# A nanobody along the edge of a DUF6848 strand

Let us begin with a glutamate. It sat in a loop just past the end of a strand in our target, a DUF6848 domain-containing protein from unclassified Bacillota, and both CDR2 and CDR3 of the starting nanobody reached for it.

Here is the target: MAEELKKDAGEKQQDVGQAQIEQWKARYGKVYALEGEELTVYCRKPGRAEMARFAKELQRDLYRASWNLLVACRLHPDVAVLQQISEEKPGVILSLAGELAELSGANTAFLSRAL

And the starting nanobody: QVQLVESGGGLVQAGGSLRLSCAASGRTSSIKAAGWFRQAPGKEREIVGAILLRSGITYYADSVRGRVTISRDYAQNTVYLQMNSLKPEDTAVYYCAADRRRIMDLDGLGDDYAYWGQGTQVTVSS

Modelled complex:
């Protein structure tokens, strides 16, 4: 029962198969899966350009900076799915972007200063 | 501060099975992801598989896919690696790794995992 409930939650994200992951690894190198509250986002690590834009935008609008970083680096799901989550549970976007930024060396002090 | 201890390694004949355990202690509630890695003498460490602990989503390397399964026991703060149809090529030291972030590192080296166990030897004889 508990495993079936977790499988159901995972099945919302189930359409990423091992073959797709290998294709992304071949094309982009390092690939990561970020577990959000309602979904799992597959992504590549933010590069210098993405992090520079993130740092610049973060000073003005944390949410916009977070959204742009996540969209720029995501491989799955489609942006439309992220848009739906953004409208229903916008805090998930902030969480995922924070984890994504930490992959490239940002830390909680960086985010704390923006707040 | 999390400590990981692997167990269950040993000598097994080709075609056999073995179950490895990774027991976590300390601030285990902070662990959100885990992985199994292996390193044979003279080779680079490589991923065997990984799991996101909340969702149960898993990844397995091509070299072991279909032959291994990662599972977890929340009550015991333990992650398992079940290995079946073992081959001499599976001989290696097997390491458990874990992280506070809800992230699977799908790269073969696992450099982004923060916590590592000491390793357990698996030897598969022909």
């Amino acid at each position: 029962m508990a495993e079936e409930l977790k499988k159901d939650a995972g099945e919302k994200q189930q359409d990423v198969g091992q073959a797709q992951i290998e294709q992304w690894k071949a094309r982009y190198g390092k690939v990561y899966a970020l577990e959000g509250e309602e979904l799992t986002v597959y992504c590549r690590k933010p590069g210098r350009a993405e992090m520079a834009r993130f740092a610049k935008e973060l000073q003005r609008d944390l949410y916009r900076a977070s959204w742009n970083l996540l969209v720029a680096c995501r491989l799955h799901p489609d942006v439309a799915v992220l848009q739906q989550i953004s409208e229903e549970k916008p805090g998930v976007i902030l969480s995922l972007a924070g984890e994504l930024a930490e992959l490239s060396g940002a830390n909680t002090a960086f985010l704390s200063r923006a707040l | 501060q999390v400590q990981l201890v692997e167990s269950g390694g040993g000598l097994v004949q080709a075609g056999g099975s073995l179950r490895l355990s990774c027991a976590a202690s300390g601030r285990t509630s902070s662990i959100k992801a885990a992985g199994w890695f292996r390193q044979a003498p003279g080779k680079e460490r490589e991923i065997v598989g990984a799991i996101l602990l909340r969702s149960g989503i898993t990844y397995y390397a091509d070299s072991v896919r279909g032959r291994v399964t990662i599972s977890r026991d929340y009550a015991q703060n333990t992650v398992y690696l079940q290995m079946n149809s073992l081959k001499p090529e599976d001989t290696a030291v097997y390491y458990c790794a874990a992280d506070r972030r809800r992230i699977m590192d799908l790269d073969g080296l696992g450099d982004d995992y923060a916590y590592w166990g000491q390793g357990t030897q698996v030897t598969v004889s022909s």

Counting sequentially along each chain, with no antibody numbering scheme, that glutamate was target Glu35. A script chose the mutations, and each mutant was compared with the best design so far, the incumbent. All the structures and binding effects I describe were computed, and only experiments could confirm them.

## CDR3 against the target strand

We start with Leu106Asp. The binder's leucine lay among target Ile21, Val31, Tyr32 and Tyr42, while its backbone hydrogen-bonded to Lys25 and to the backbone of Val31. Predicted binding was greatly reduced, and no reliable complex emerged. Burying a carboxylate among those largely nonpolar side chains probably cost too much.

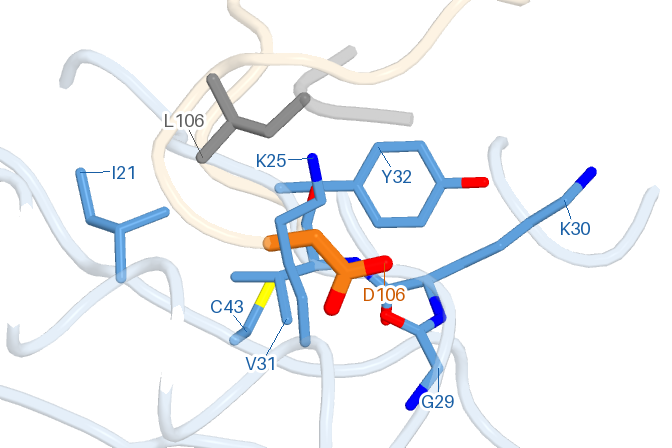
Leu106Asp overlaid on the earlier pose, with the old side chain gray, the new one orange, and target residues including Ile21, Val31 and Tyr32 blue. Dashes in these pictures mark polar contacts in a single prediction; a bond that most other predictions lack is treated as absent in the text.

Next came Ile57Leu + Met104Asp + Leu106Phe. Binder Ile57 rested on target Thr40, Met104 lay against target Ala33 and paired with its backbone, and Leu106 filled the patch we just met. Predicted affinity fell steeply. The nanobody could not be placed with confidence. I suspect the new charge beside Ala33, but the mutations came together and none can be singled out.

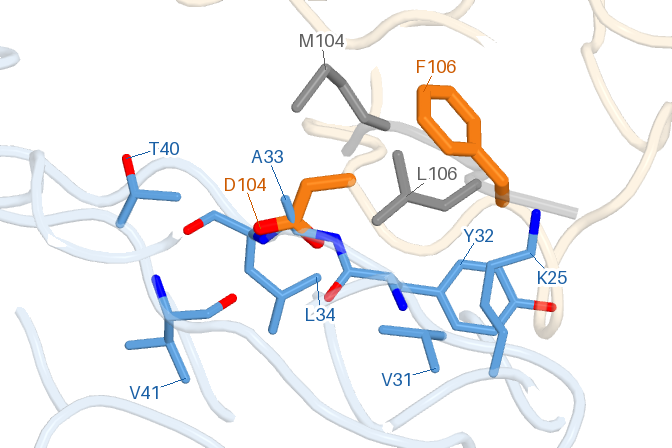
Met104Asp + Leu106Phe superimposed on the earlier pose, beside target Val31, Tyr32, Ala33 and Leu34.

## CDR2, the acidic loop and the helix

Arg54Phe replaced a binder arginine that leaned on target Glu35. The mutation was predicted to be deleterious, and the docking became uncertain. With target Glu37 also nearby, an aromatic ring was presumably a poorer partner than a flexible, positive side chain.

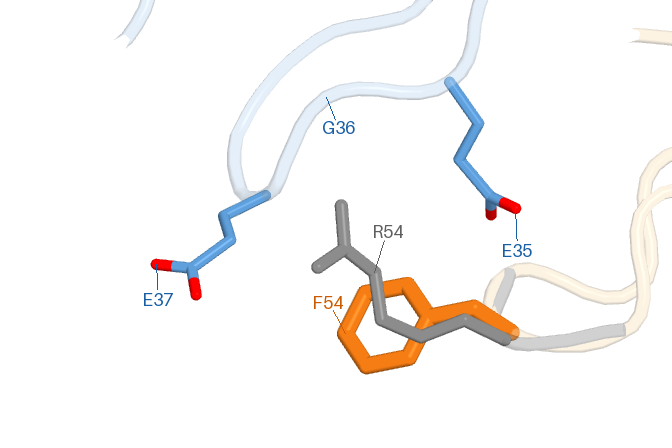
Arg54Phe beside target Glu35, Gly36 and Glu37.

What about Tyr59His? The binder's tyrosine touched Ile21 on the target helix and hydrogen-bonded to Glu22 and Lys25. Predicted binding was reduced, with no dependable pose to inspect. The shorter histidine may have been unable to span those partners.

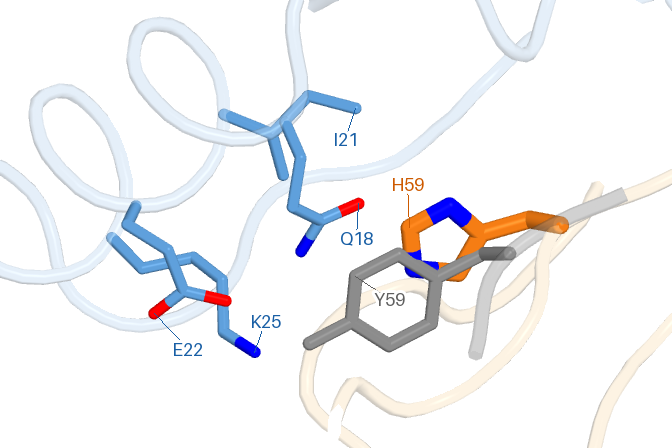
Tyr59His near target Gln18, Ile21, Glu22 and Lys25.

Arg54Lys took us back to the binder arginine against target Glu35. This was predicted to be neutral, so the starting design stayed. The lysine formed a salt bridge with target Glu37, suggesting that positive charge mattered more here than the exact shape carrying it.

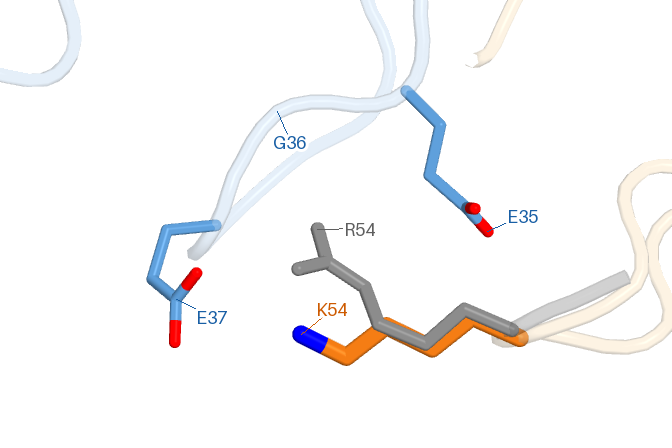
Arg54Lys alongside target Glu35, Gly36 and Glu37.

## CDR3 from target Lys30 to Leu34

Now consider Asp107Asn. The binder's aspartate lay against target Lys30 and formed a salt bridge with it. Predicted binding was improved, and this mutant became the incumbent. Asparagine stayed against Lys30 and hydrogen-bonded to target Tyr32 and the backbone of Val31. An amide can donate hydrogen bonds where a carboxylate cannot, which may have outweighed the lost salt bridge in this setting.

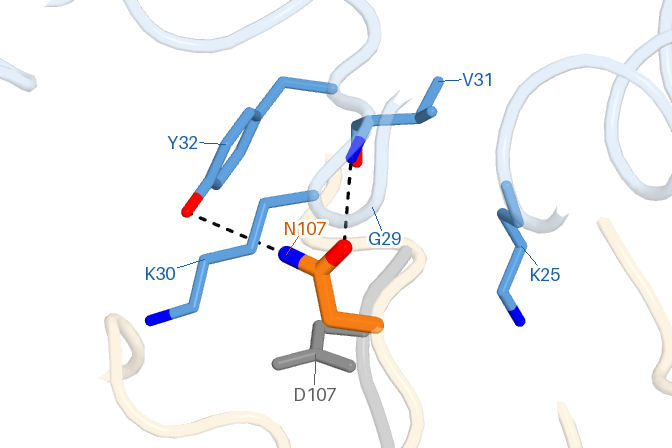
Asp107Asn with target Lys30, Val31 and Tyr32.

Met104Leu changed the binder residue that covered target Ala33 and paired with its backbone. Predicted binding was unchanged, and methionine was retained. Leucine kept the backbone hydrogen bond but lost the packing, and binder Asp112 lost its hydrogen bond to target Tyr32. Apparently those lost contacts contributed little.

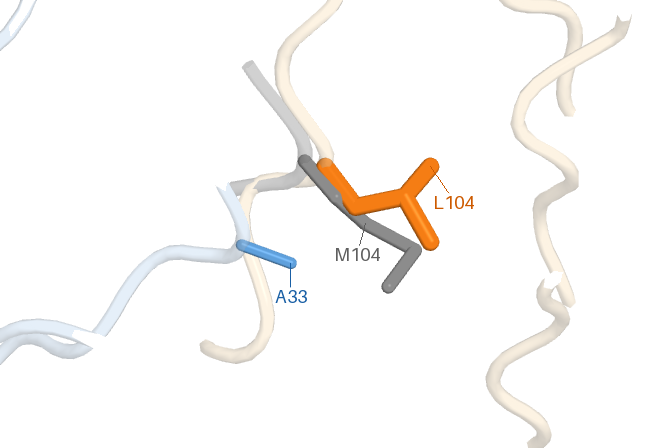
Met104Leu next to target Ala33.

Then came Ile103Thr + Met104Leu + Asn107Asp. Binder Ile103 touched Tyr32, Leu34, Glu99 and Leu103 of the target, Met104 sat on Ala33, and Asn107 made the contacts it had just gained. Predicted affinity fell. Threonine reached only Tyr32 and Leu34, leucine kept just the backbone pairing, and aspartate merely rested on Lys30. Binder Arg54 also lost a hydrogen bond to the target's Gly36 backbone, and binder Leu106 came off Tyr32. Undoing Asp107Asn could explain the decline, though a polar threonine on a nonpolar surface may have contributed.

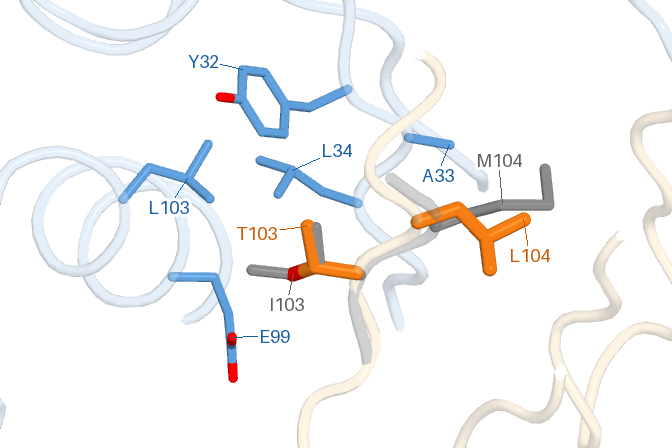
Ile103Thr + Met104Leu facing target Tyr32, Ala33, Leu34, Glu99 and Leu103.

Ile103Val + Leu106Phe + Asp111Ile altered that same binder isoleucine, the leucine in the patch around target Ile21 and Tyr42, and an aspartate that only grazed target Lys30. Predicted affinity rose, and all three mutations were carried forward. Phe106 kept the leucine's contacts and added target Ala33, on which binder Met104 no longer packed. Val103 touched only target Leu34, and Ile111 found no lasting partner. Fuller coverage of the patch by the ring is an attractive explanation, but no mutant isolated it.

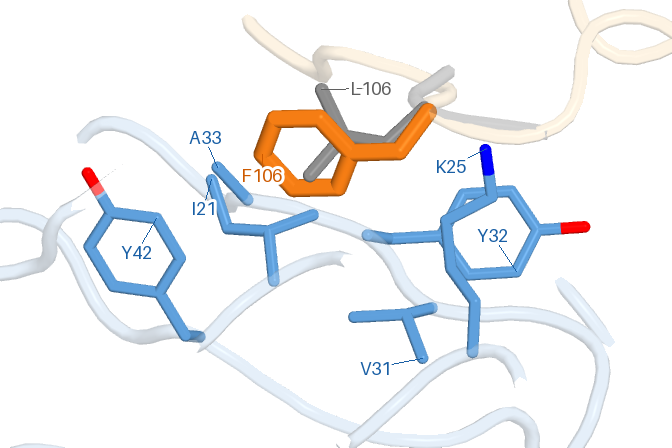
Leu106Phe among target Ile21, Val31, Tyr32, Ala33 and Tyr42.

Asn107Asp was then tried alone, in an incumbent where the binder's asparagine simply lay against target Lys30. The reversal was predicted to be neutral, and asparagine stayed. Aspartate formed salt bridges with target Lys25 and Lys30. With the amide's earlier hydrogen bonds absent here, its advantage seemed to depend on the surrounding loop.

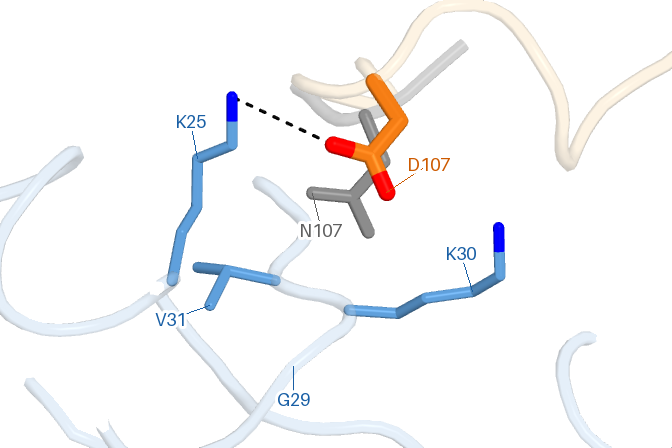
Asn107Asp near target Lys25 and Lys30.

## CDR2 and the outskirts of CDR3

Take Arg54Gln + Tyr59Arg + Asp112Ile. By now binder Arg54 made salt bridges with target Glu35 and Glu37 and hydrogen-bonded to the Gly36 backbone. Binder Tyr59 lay on target Gln18 and Ile21, bonding to Glu22 and Lys25, while binder Asp112 just brushed target Tyr32 and Leu103. The combination was predicted to be strongly deleterious and gave no trustworthy pose. Losing the charge at 54 and the tyrosine at 59 would fit the earlier single mutants, although their shares remained unknown.

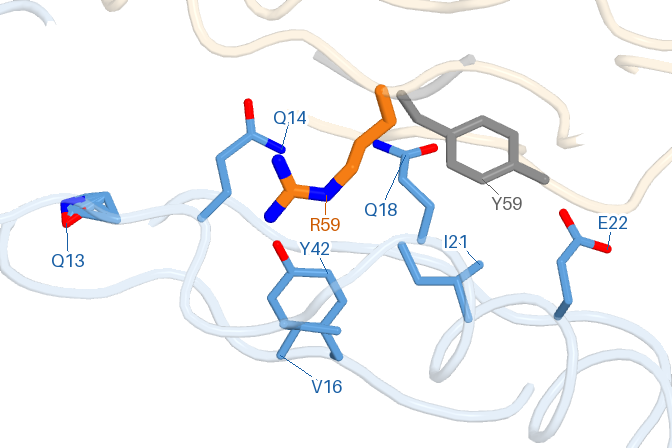
Tyr59Arg laid over the earlier pose, near target Gln18, Ile21 and Glu22.

Leu109Val shortened a binder residue that had no consistent contact with the target. It was predicted to be beneficial and gave us a new incumbent. Valine had no steady partner either, but the pose shifted and binder Arg54 gained a hydrogen bond to the backbone of target Glu37. Contacts at 109 did not explain the gain, which may have come indirectly through the shape of CDR3.

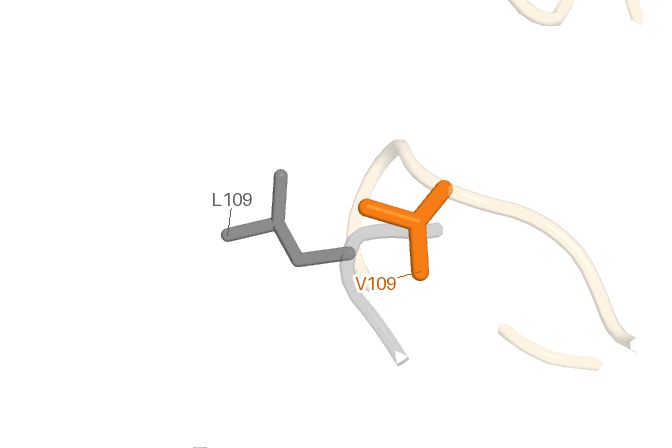
Leu109Val, with no target residue close enough to be drawn.

With Leu52Arg we returned to target Glu35, against which the binder's leucine rested. Predicted binding was sharply reduced. Yet arginine kept that packing and added a salt bridge to Glu35, and binder Tyr59 regained contacts with target Gln18, Glu22 and Lys25. Meanwhile binder Arg54 lost its packing on Glu35, and binder Arg65 its hydrogen bond to Gln18. Crowding between neighboring arginines is possible, but the contacts hardly accounted for so large a drop.

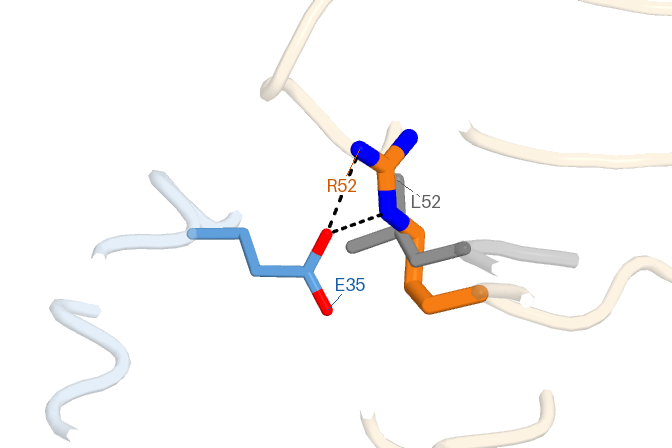
Leu52Arg beside target Glu35.

## The nonpolar surfaces flanking the strand

Phe106Arg exchanged the binder ring that lay among target Ile21, Val31, Tyr32, Ala33 and Tyr42. Predicted affinity fell a long way, leaving no convincing bound arrangement. Taken with Leu106Asp, this suggested that the patch disfavored charge of either sign.

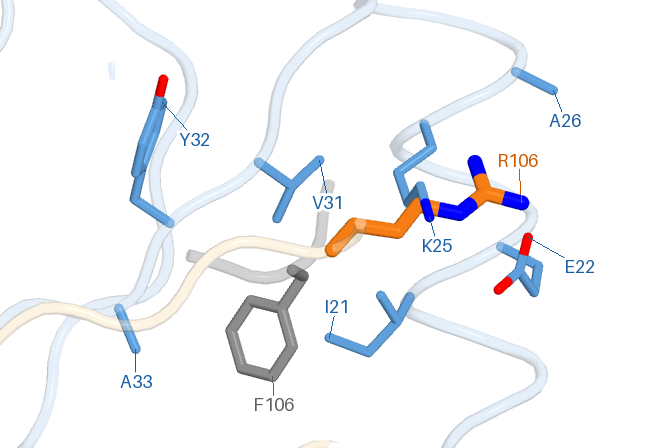
Phe106Arg placed on the earlier pose, near target Ile21, Lys25, Val31, Tyr32 and Ala33.

In Val103Tyr, the outgoing binder valine touched only target Leu34. Predicted binding was reduced. Tyrosine reached target Tyr32 and Leu103 as well as Leu34, but binder Arg102 stopped packing against target Glu35. The ring may have won its extra contacts by disturbing its neighbor.

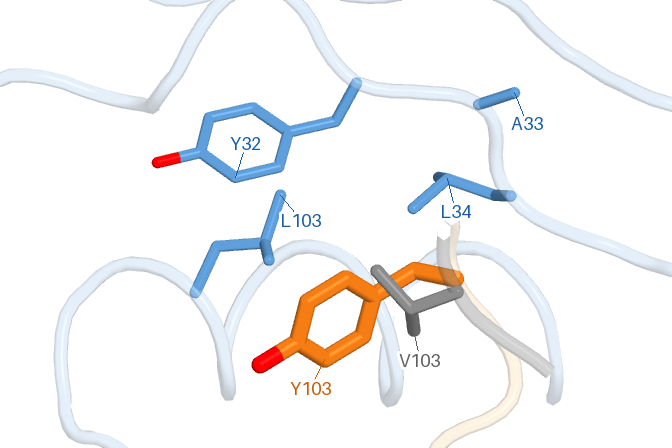
Val103Tyr with target Tyr32, Ala33, Leu34 and Leu103.

Met104Phe replaced a binder methionine whose only remaining contact was its backbone pairing with target Ala33. The mutation was predicted to be highly deleterious. Phenylalanine kept the pairing and packed against Ala33, but the pose moved: binder Arg101 gained a salt bridge with target Glu102, while binder Arg54 lost its bond to the Glu37 backbone. Perhaps the rigid ring forced a poorer overall fit where methionine and leucine had been accommodated.

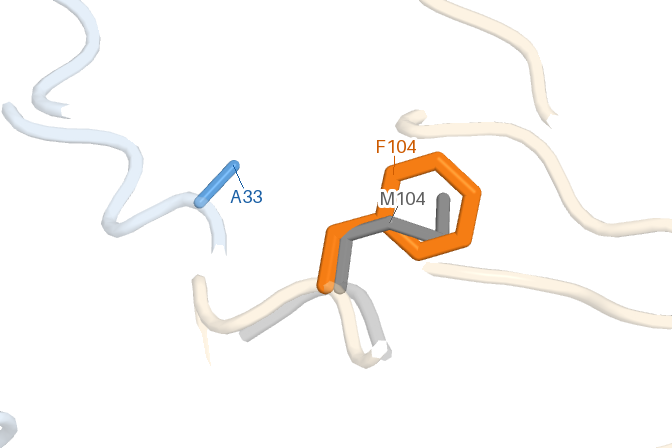
Met104Phe against target Ala33.

## The whole interface

The best design was therefore Ile103Val + Leu106Phe + Asp107Asn + Leu109Val + Asp111Ile. Its predicted binding was greatly improved over the start, and its interface was modelled with confidence.

Here is its sequence: QVQLVESGGGLVQAGGSLRLSCAASGRTSSIKAAGWFRQAPGKEREIVGAILLRSGITYYADSVRGRVTISRDYAQNTVYLQMNSLKPEDTAVYYCAADRRRVMDFNGVGIDYAYWGQGTQVTVSS

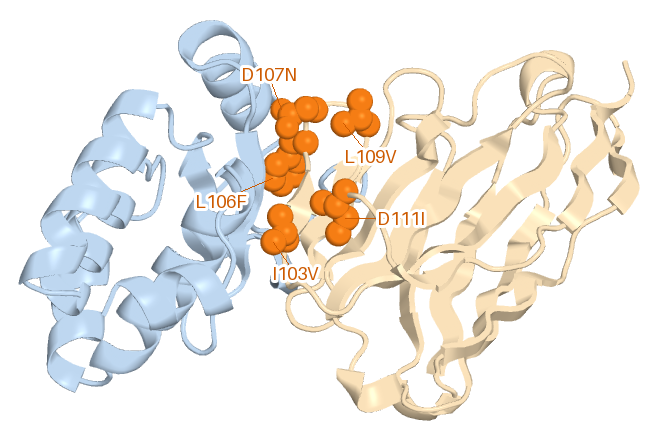
The final complex, with the target pale blue, the binder pale orange, and side chains that differ from the start as orange spheres.

So what did this target want? The predictions favored a CDR3 that paired its backbone at 102, 104 and 106 with target Glu35, Ala33 and Val31. Binder position 106 called for a large hydrophobic side chain, phenylalanine in the best design. Valine or isoleucine suited 103, and methionine or leucine suited 104. At 107, asparagine matched or bettered aspartate, and valine at 109 helped without steady contact.

In CDR2, the predictions favored arginine or lysine at 54, facing the acidic loop, and leucine at 52. Binder Ser55, never varied, hydrogen-bonded to target Glu35. Tyrosine was preferred to histidine at 59, although its contacts with the helix did not persist in the final pose.

They argued against charge at binder position 106, aromatic rings at 54, 103 or 104, and arginine at 52, even where the substitution brought a new salt bridge or more packing.